Scientist: Which surface does the binder cover on this archaeal HMA domain-containing protein?

Colleague: It lies across the target's strands and reaches onto a neighbouring helix and loops, meeting many charged side chains and a few hydrophobic ones. Nothing has been tested at the bench, so all structures and binding outcomes here are computed.

Scientist: The target sequence is: MPPERVVFAIRGLECASCAIDVGRALERIPGILEVNINYVIDKGYVEFDPARISWEVVSKALADRGYAAVRTR

The starting antibody Fv is: VH: EVQLQESGPSLVKPSQTLSLTCSVTGVSVDDHNLNWIRKFPGNKFEYMGYINVFGEIYYNPSLKSRISFTRDTSKNQFYLKLNSVTTEDTATYYCAIYSYHIWGAGTTVTVSS VL: DVVMTQSPVSLPVSLGDQASISCRSSQSLVDSYGDIYLHWFLQKPGQSPKLLIYKLSNRASGVPDRFSGSGSGTDFTFKISRVEAEDLGVYFCFQKSGNSYTFGGGTKLEIK

This is the structural model for those sequences.
């Protein structure tokens, strides 16, 4: 079963260091394979093992940290 | 089915530029982080770098002065250019996506004077 | 750059044996957040590499539970609890730390 990937829009990022911290926080979640956050264009990318985690879990983790995220692709 | 296929010259002369293409089917190159890796004779791998979904690029510092990556969404391809090759660049070159879960078949390039 | 030293270079086994492969890094792979990005691959003859273990100890999808990874700091171990014929090939560790992305030199798993 291939990994799942999501490109998402993310609100609430105000600086490069914030984007780095968010990326690191997501990378710690079991099942996450890769994360990229680009605060300049308000977008994120995540790859994950769908047998271990879902987009809904990732989205909730972002919301718990004050960042609204919407899947775009 | 997601597939990657490397293509390019099998023989390049020293000092020339090596140009390789990774052709992608089943997904769009815009939707993935895109990686280049090579394997030297003797089973030594080297990670060459990536271009991510947002177009941000990492080059391995050992290659930084000689290497460039590009992609072309309309052809669904991404590219490696390596300048000023030497015999030490003789290797099998691979492209990979999905955090190294999916690799191309590899293309062997010999640099010979 | 982080150097990964992999041992042994060749590991002859009988089918059904336990196999153990080591990678050692020249500096700690623990990042500032406590994470370790160390992966294990198998390359069978004539094939592309296959990811087996990602981020230290996580099996990739479809990888049998006889494969495992562990370690800490600079010392990492990959194990096969019972070697099968389909497991033969060359195993590599691969690490990401900071701006360093490096592979170990490989271990050839082969029949005695």
């Amino acid at each position: 079963m291939p990994p799942e990937r999501v490109v998402f829009a993310i609100r609430g990022l105000e600086c490069a260091s914030c984007a780095i911290d968010v990326g690191r926080a997501l990378e710690r979640i079991p099942g996450i394979l890769e994360v990229n956050i680009n605060y300049v264009i308000d977008k994120g990318y995540v790859e994950f093992d769908p047998a271990r985690i879902s987009w809904e879990v990732v989205s909730k983790a972002l919301a718990d940290r004050g960042y609204a995220a919407v899947r775009t692709r | 089915e997601v597939q990657l296929q490397e293509s390019g010259p099998s023989l390049v002369k020293p000092s020339q530029t090596l140009s390789l293409t990774c052709s992608v089917t089943g997904v769009s190159v815009d939707d993935h982080n895109l990686n280049w890796i090579r394997k030297f004779p003797g089973n030594k791998f080297e990670y060459m770098g990536y271009i991510n979904v947002f177009g941000e690029i990492y080059y391995n510092p050992s290659l930084k002065s000689r290497i460039s990556f590009t992609r072309d969404t309309s052809k669904n391809q991404f590219y490696l250019k390596l300048n000023s090759v030497t015999t030490e660049d003789t290797a099998t070159y691979y492209c990979a996506i999905y955090s190294y879960h999916i690799w191309g078949a590899g293309t062997t390039v010999t640099v010979s004077s | 750059d982080v150097v990964m030293t992999q041992s042994p270079v060749s590991l002859p086994v009988s089918l059904g044996d336990q196999a153990s492969i080591s990678c050692r890094s020249s500096q700690s792979l623990v990042d500032s957040y406590g994470d370790i990005y160390l992966h294990w691959f198998l390359q069978k003859p004539g094939q592309s590499p296959k990811l087996l273990i990602y981020k230290l100890s996580n099996r990739a999808s479809g990888v049998p539970d006889r494969f495992s990874g562990s370690g800490s700091g600079t010392d990492f171990t990959f194990k096969i609890s019972r070697v099968e014929a389909e497991d033969l090939g060359v195993y590599f560790c691969f690490q990401k730390s900071g701006n360093s992305y490096t592979f170990g030199g490989g271990t050839k798993l082969e029949i005695k």

Colleague: Numbering is sequential along each chain, not by an antibody scheme. Binder residues are marked heavy-chain or light-chain, and unmarked ones are the target's. Each variant is built on, and compared with, the best design so far.

Scientist: Take light-chain p.Tyr33Asp/p.Gly98Tyr. The CDR-L1 tyrosine hydrogen-bonds to Asp21 and lies against Arg24 and Arg28, while the CDR-L3 glycine has no lasting contact. Is this variant worth pursuing for binding?

Colleague: Yes, it is predicted to bind better, and both substitutions are kept. The aspartate only grazes Arg28 and the new tyrosine makes no consistent contact. Light-chain Lys96 gains a salt bridge to Glu34, though light-chain Tyr37 loses its bond to Glu27. Negative charge may suit this arginine-bearing helix, but neither substitution can be credited alone.

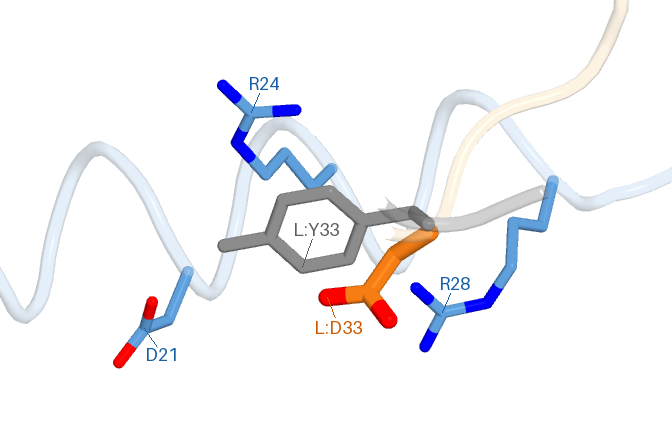
Light-chain p.Tyr33Asp near Asp21, Arg24 and Arg28, with the old side chain gray, the new one orange and target residues blue. These views use one predicted model apiece and draw its polar contacts as dashes; some don't hold up in repeat predictions, and the text doesn't count them.

Scientist: Consider heavy-chain p.Asn33His/p.Tyr98Leu with light-chain p.Asn99Tyr. Heavy-chain Asn33, in CDR-H1, hydrogen-bonds to Glu34 and Asn36 and touches Tyr45. Heavy-chain Tyr98, in CDR-H3, rests on Pro3, and light-chain Asn99 has no regular partner. How does it fare?

Colleague: Far worse in the prediction. No reliable bound arrangement emerges, so there are no contacts to explain it.

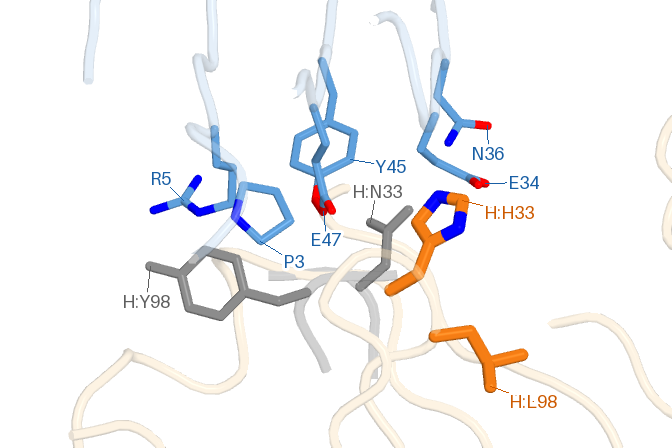
Heavy-chain p.Asn33His/p.Tyr98Leu among Pro3, Arg5, Glu34, Asn36, Tyr45 and Glu47.

Scientist: Which way does affinity shift with just heavy-chain p.Tyr98Leu, at the Pro3 contact, and light-chain p.Asn99Tyr, off the interface in CDR-L3?

Colleague: Sharply downward, the model expects. The complex is again uncertain, so the histidine is not needed for the drop.

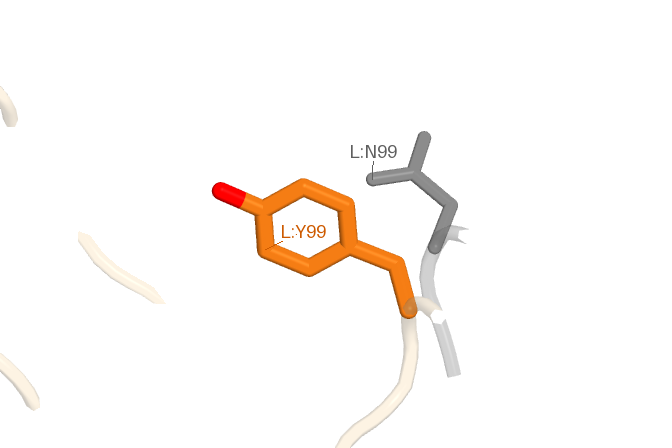
Light-chain p.Asn99Tyr laid onto the earlier design's pose, with no target residue close enough to draw.

Scientist: Now heavy-chain p.Asn33His, beside Glu34, Asn36 and Tyr45, joins heavy-chain p.His32Tyr and light-chain p.Gly34Asp. Heavy-chain His32 leans on Arg5, and the CDR-L1 glycine brushes Arg28. Could these give a tighter hold?

Colleague: No, the predicted hold is looser. The tyrosine still meets Arg5, the new histidine packs against Glu34 and Tyr45 and bonds to Asn36, and the aspartate finds no partner. Heavy-chain Asp30 and Ser99 lose hydrogen bonds to Arg73 and Glu34 respectively. Two larger neighbours may shift CDR-H1.

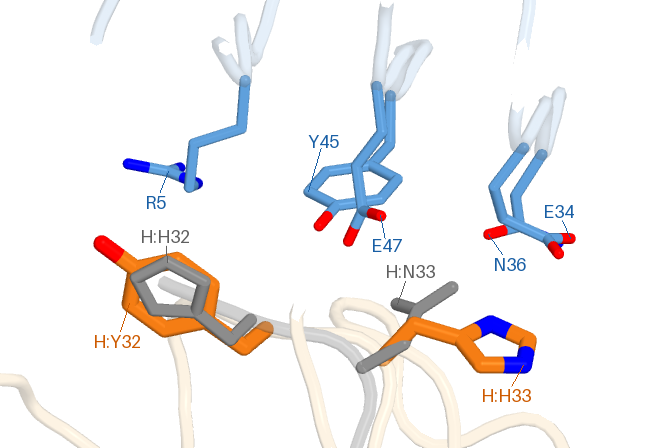
Heavy-chain p.His32Tyr/p.Asn33His with Arg5, Glu34, Asn36, Tyr45 and Glu47.

Scientist: Heavy-chain p.His32Tyr/p.Asn33His/p.Tyr98Leu alters the residues touching Arg5, the Glu34, Asn36 and Tyr45 patch, and Pro3. Is complex formation favoured or disfavoured?

Colleague: Strongly disfavoured, as modelled. The binder has no dependable placement, and the three effects cannot be separated.

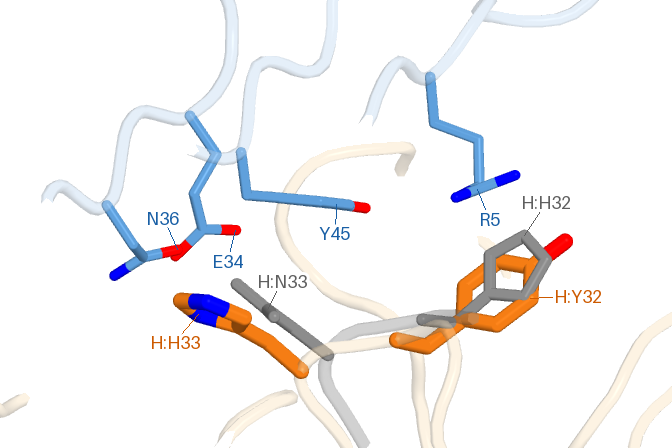
Heavy-chain p.His32Tyr/p.Asn33His laid onto the earlier design's pose, with Arg5, Glu34, Asn36 and Tyr45.

Scientist: In CDR-H2, heavy-chain Val53 sits against Tyr45. Is p.Val53Glu worth pursuing?

Colleague: No, predicted binding is much worse. The glutamate stays on Tyr45 and forms a salt bridge with Arg5, but heavy-chain Asp31 stops packing against that arginine and heavy-chain Asn33 loses its bond to Asn36. A charged group beside the ring probably costs desolvation and disturbs its neighbours, outweighing the new ion pair.

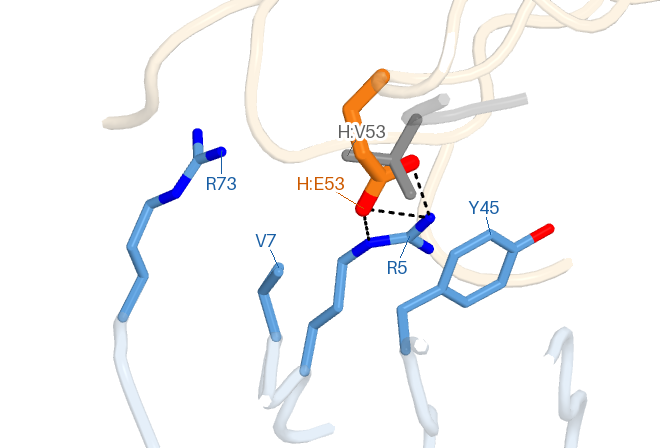
Heavy-chain p.Val53Glu beside Arg5, Val7, Tyr45 and Arg73.

Scientist: How does heavy-chain p.His32Tyr/p.Tyr98Leu compare, changing the residues on Arg5 and Pro3?

Colleague: It fares far worse in the model, which cannot settle on a complex. Either substitution, or both, could be responsible.

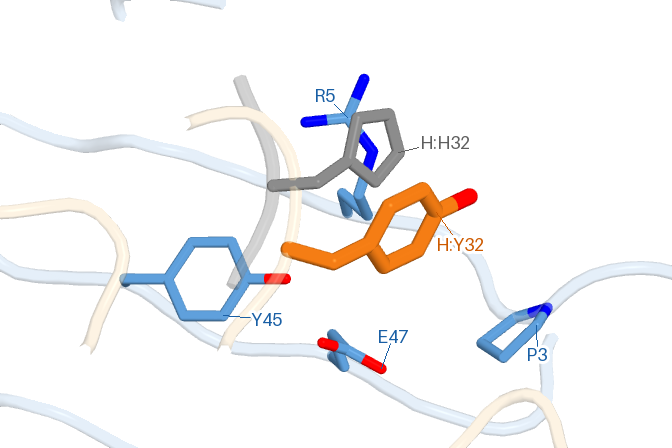
Heavy-chain p.His32Tyr with Pro3, Arg5, Tyr45 and Glu47.

Scientist: Combine heavy-chain p.Asn33His, facing Glu34, Asn36 and Tyr45, with light-chain p.Gly34Asp/p.Leu38Val. In CDR-L1, the glycine skims Arg28 and the leucine has no stable target contact. Which way does affinity move?

Colleague: Upward, by prediction, and all three carry forward. The histidine lies against Glu34 and Tyr45 while preserving the bond to Asn36. The aspartate now forms salt bridges with Arg24 and Arg28, and the valine stays off the target. A polar ring on the strands and an acid by the helix are plausible matches. Still, both appeared in a poorer variant, which had heavy-chain p.His32Tyr and lacked the valine, so context matters.

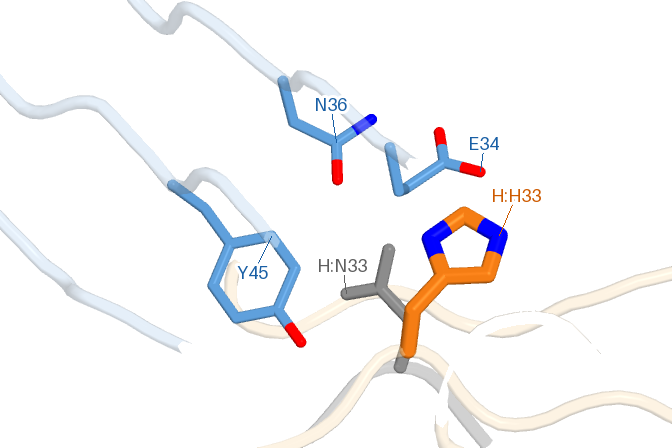
Heavy-chain p.Asn33His against Glu34, Asn36 and Tyr45.

Scientist: On this design, could heavy-chain p.Tyr98Leu alone, replacing the ring on Pro3, tighten the hold?

Colleague: No, a much looser hold is expected, with no trustworthy pose. Aromatic rings stack well on proline, and leucine may not replace that support in these surroundings.

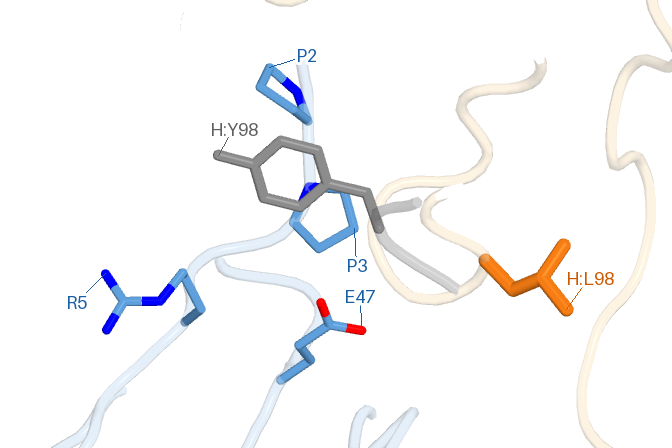
Heavy-chain p.Tyr98Leu laid onto the earlier design's pose, with Pro2, Pro3, Arg5 and Glu47.

Scientist: Take heavy-chain p.Asp31Gln/p.His33Arg/p.Tyr98Ile. The aspartate contacts Arg5 and pairs with Arg73, the histidine covers Glu34, Asn36 and Tyr45, and the tyrosine meets Pro3. Do these favour complex formation?

Colleague: They are predicted to disfavour it heavily, and no convincing complex appears. Removing an acid and adding a base near target arginines could hurt, but the cause is unresolved.

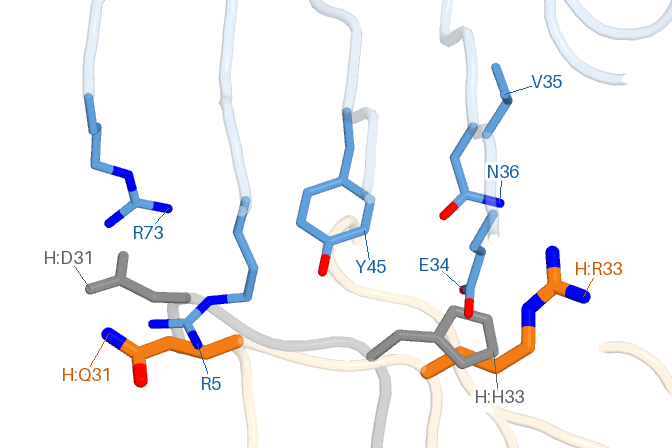
Heavy-chain p.Asp31Gln/p.His33Arg with Arg5, Glu34, Asn36, Tyr45 and Arg73.

Scientist: Is heavy-chain p.His32Tyr, at the Arg5 contact, worth pursuing by itself?

Colleague: No, its computed binding is far worse. The tyrosine still touches Arg5, and heavy-chain Asp31 even gains a salt bridge to it, so the contacts do not explain the loss. Every variant with this tyrosine has done worse, suggesting that the smaller histidine fits better.

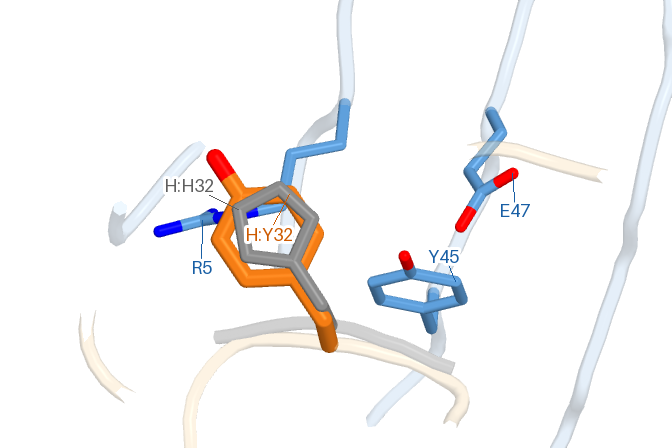
Heavy-chain p.His32Tyr beside Arg5, Tyr45 and Glu47.

Scientist: Pair heavy-chain p.Val53Glu, next to Tyr45, with light-chain p.Tyr54Lys. That framework tyrosine packs against Leu33 and Asp49 and hydrogen-bonds to the latter. How does the variant compare?

Colleague: It is predicted to fare far worse, without a well-defined bound position. Lysine might pair with Asp49, but offers no ring for Leu33. The glutamate was already harmful alone, so the lysine's share is unknown.

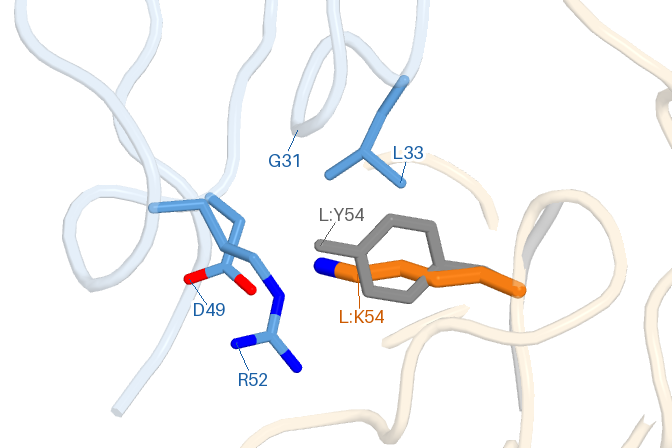
Light-chain p.Tyr54Lys laid onto the earlier design's pose, with Gly31, Leu33, Asp49 and Arg52.

Scientist: Consider heavy-chain p.His33Ser with light-chain p.Tyr54Trp/p.Asn58Glu. The histidine spans Glu34, Asn36 and Tyr45, the tyrosine meets Leu33 and Asp49, and the CDR-L2 asparagine just reaches Arg52. Where does affinity go?

Colleague: Predicted affinity falls steeply, and the docking is unreliable. Serine could leave a gap or tryptophan could crowd its site, but neither idea is tested separately.

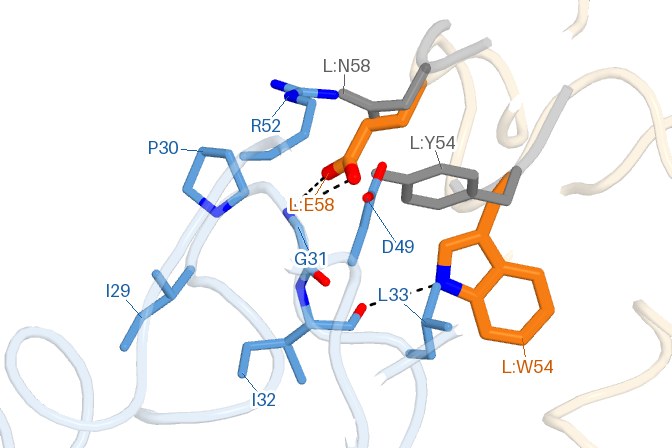
Light-chain p.Tyr54Trp/p.Asn58Glu near Gly31, Ile32, Leu33, Asp49 and Arg52.

Scientist: Light-chain Leu56, in CDR-L2, makes no persistent target contact. Could p.Leu56Asp give a tighter hold?

Colleague: Yes, the modelled hold is tighter, and the substitution is kept. The aspartate does not engage the target either. However, light-chain Lys96 gains a salt bridge to Glu27 and a hydrogen bond to the Leu33 backbone, and light-chain Asp35 takes over the Arg28 salt bridge from light-chain Asp34. The effect seems indirect, perhaps through loop positioning or overall charge.

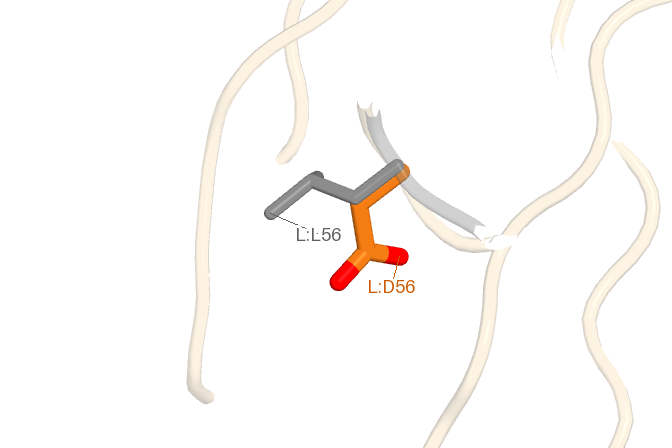
Light-chain p.Leu56Asp, with no target residue close enough to draw.

Scientist: Heavy-chain Tyr98 now touches both Pro2 and Pro3. Does p.Tyr98Leu favour or disfavour the complex here?

Colleague: The model strongly disfavours it and finds no credible pose. As a lone substitution, leucine again seems a poor replacement for the ring.

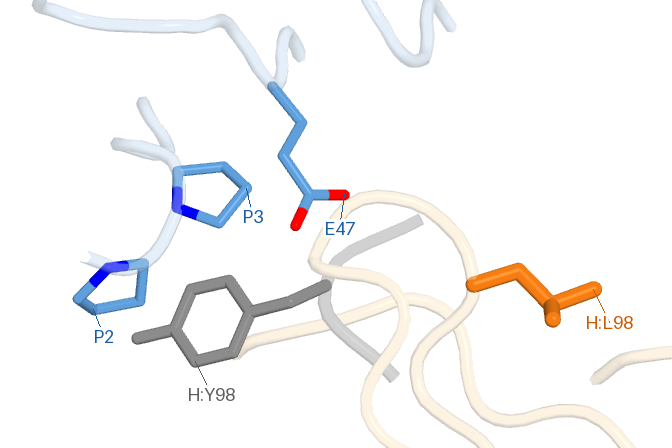
Heavy-chain p.Tyr98Leu laid onto the earlier design's pose, with Pro2, Pro3 and Glu47.

Scientist: Light-chain Asp34 pairs with Arg24, and light-chain Tyr54 lies on Leu33 and bonds to Asp49. Is light-chain p.Asp34Ala/p.Tyr54Phe worth pursuing?

Colleague: No, it is expected to bind worse. Alanine hardly reaches Arg24, and phenylalanine keeps Leu33 but loses Asp49. The missing carboxylate and hydroxyl probably explain the drop, in unknown proportions.

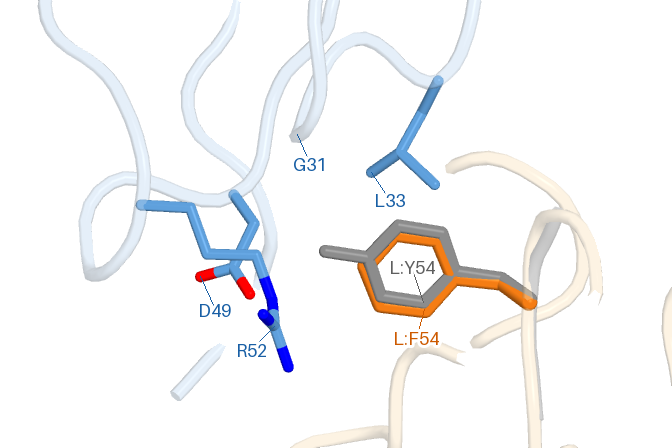
Light-chain p.Tyr54Phe with Gly31, Leu33, Asp49 and Arg52.

Scientist: Take heavy-chain p.Tyr98Leu/p.Tyr100Phe with light-chain p.Leu29Tyr. Heavy-chain Tyr98 rests on Pro2 and Pro3, while the other two, in CDR-H3 and CDR-L1, have no consistent target contact. How does this fare?

Colleague: Better, by prediction, and all three are kept. The leucine packs against Pro3, neither new aromatic residue engages the target, and heavy-chain His33 gains a backbone hydrogen bond with Tyr45. Leucine alone did far worse on the same design, so one or both companions change the result. They may reshape the loops, though the contacts do not show how.

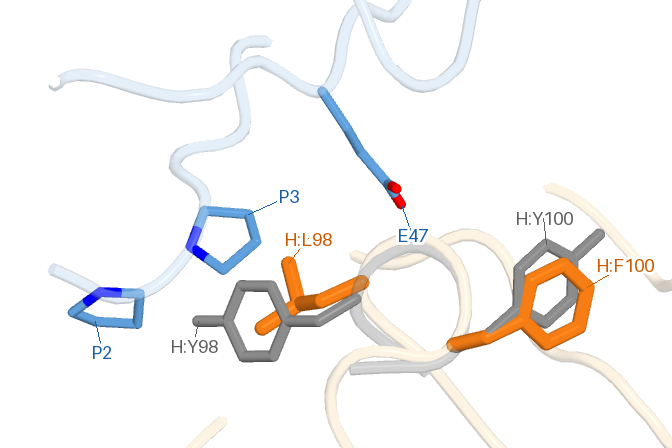
Heavy-chain p.Tyr98Leu/p.Tyr100Phe near Pro2, Pro3 and Glu47.

Scientist: Which design is best overall?

Colleague: That last one, which has a confidently modelled interface and is predicted to bind far better than the start. It carries heavy-chain p.Asn33His/p.Tyr98Leu/p.Tyr100Phe and light-chain p.Leu29Tyr/p.Tyr33Asp/p.Gly34Asp/p.Leu38Val/p.Leu56Asp/p.Gly98Tyr.

Its sequence is: VH: EVQLQESGPSLVKPSQTLSLTCSVTGVSVDDHHLNWIRKFPGNKFEYMGYINVFGEIYYNPSLKSRISFTRDTSKNQFYLKLNSVTTEDTATYYCAILSFHIWGAGTTVTVSS VL: DVVMTQSPVSLPVSLGDQASISCRSSQSYVDSDDDIYVHWFLQKPGQSPKLLIYKDSNRASGVPDRFSGSGSGTDFTFKISRVEAEDLGVYFCFQKSYNSYTFGGGTKLEIK

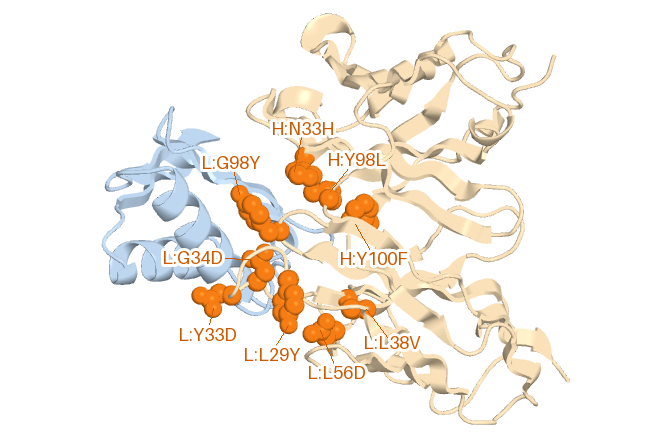
The whole final complex, with the target pale blue, the binder pale orange and side chains that differ from the start as orange spheres.

Scientist: So what does this target want from a binder?

Colleague: On the strands, the predictions favour an acid at heavy-chain 31 for Arg73, histidine at heavy-chain 32 against Arg5, and a polar ring at heavy-chain 33 over Glu34, Asn36 and Tyr45. Heavy-chain Val53 supplies a small nonpolar contact with Tyr45. Heavy-chain Phe54 covers a broad patch including Val7, Ile41 and Tyr45, and heavy-chain Ser99 bonds to Glu47, though neither was varied.

Along the helix, they favour an acidic CDR-L1, with light-chain Asp33 and Asp35 holding Arg28, while light-chain Lys96 pairs with Glu27 and the strand's Glu34. Light-chain Tyr54 offers a ring for Leu33 and a hydroxyl for Asp49 and Arg52. Light-chain Asp56 appears to help without touching the target.

They argue against tyrosine at heavy-chain 32, glutamate at heavy-chain 53 despite its salt bridge, and stripping the polar groups from light-chain 34 and 54 together. For Pro3, they favour keeping tyrosine at heavy-chain 98 unless leucine comes with heavy-chain Phe100 and light-chain Tyr29.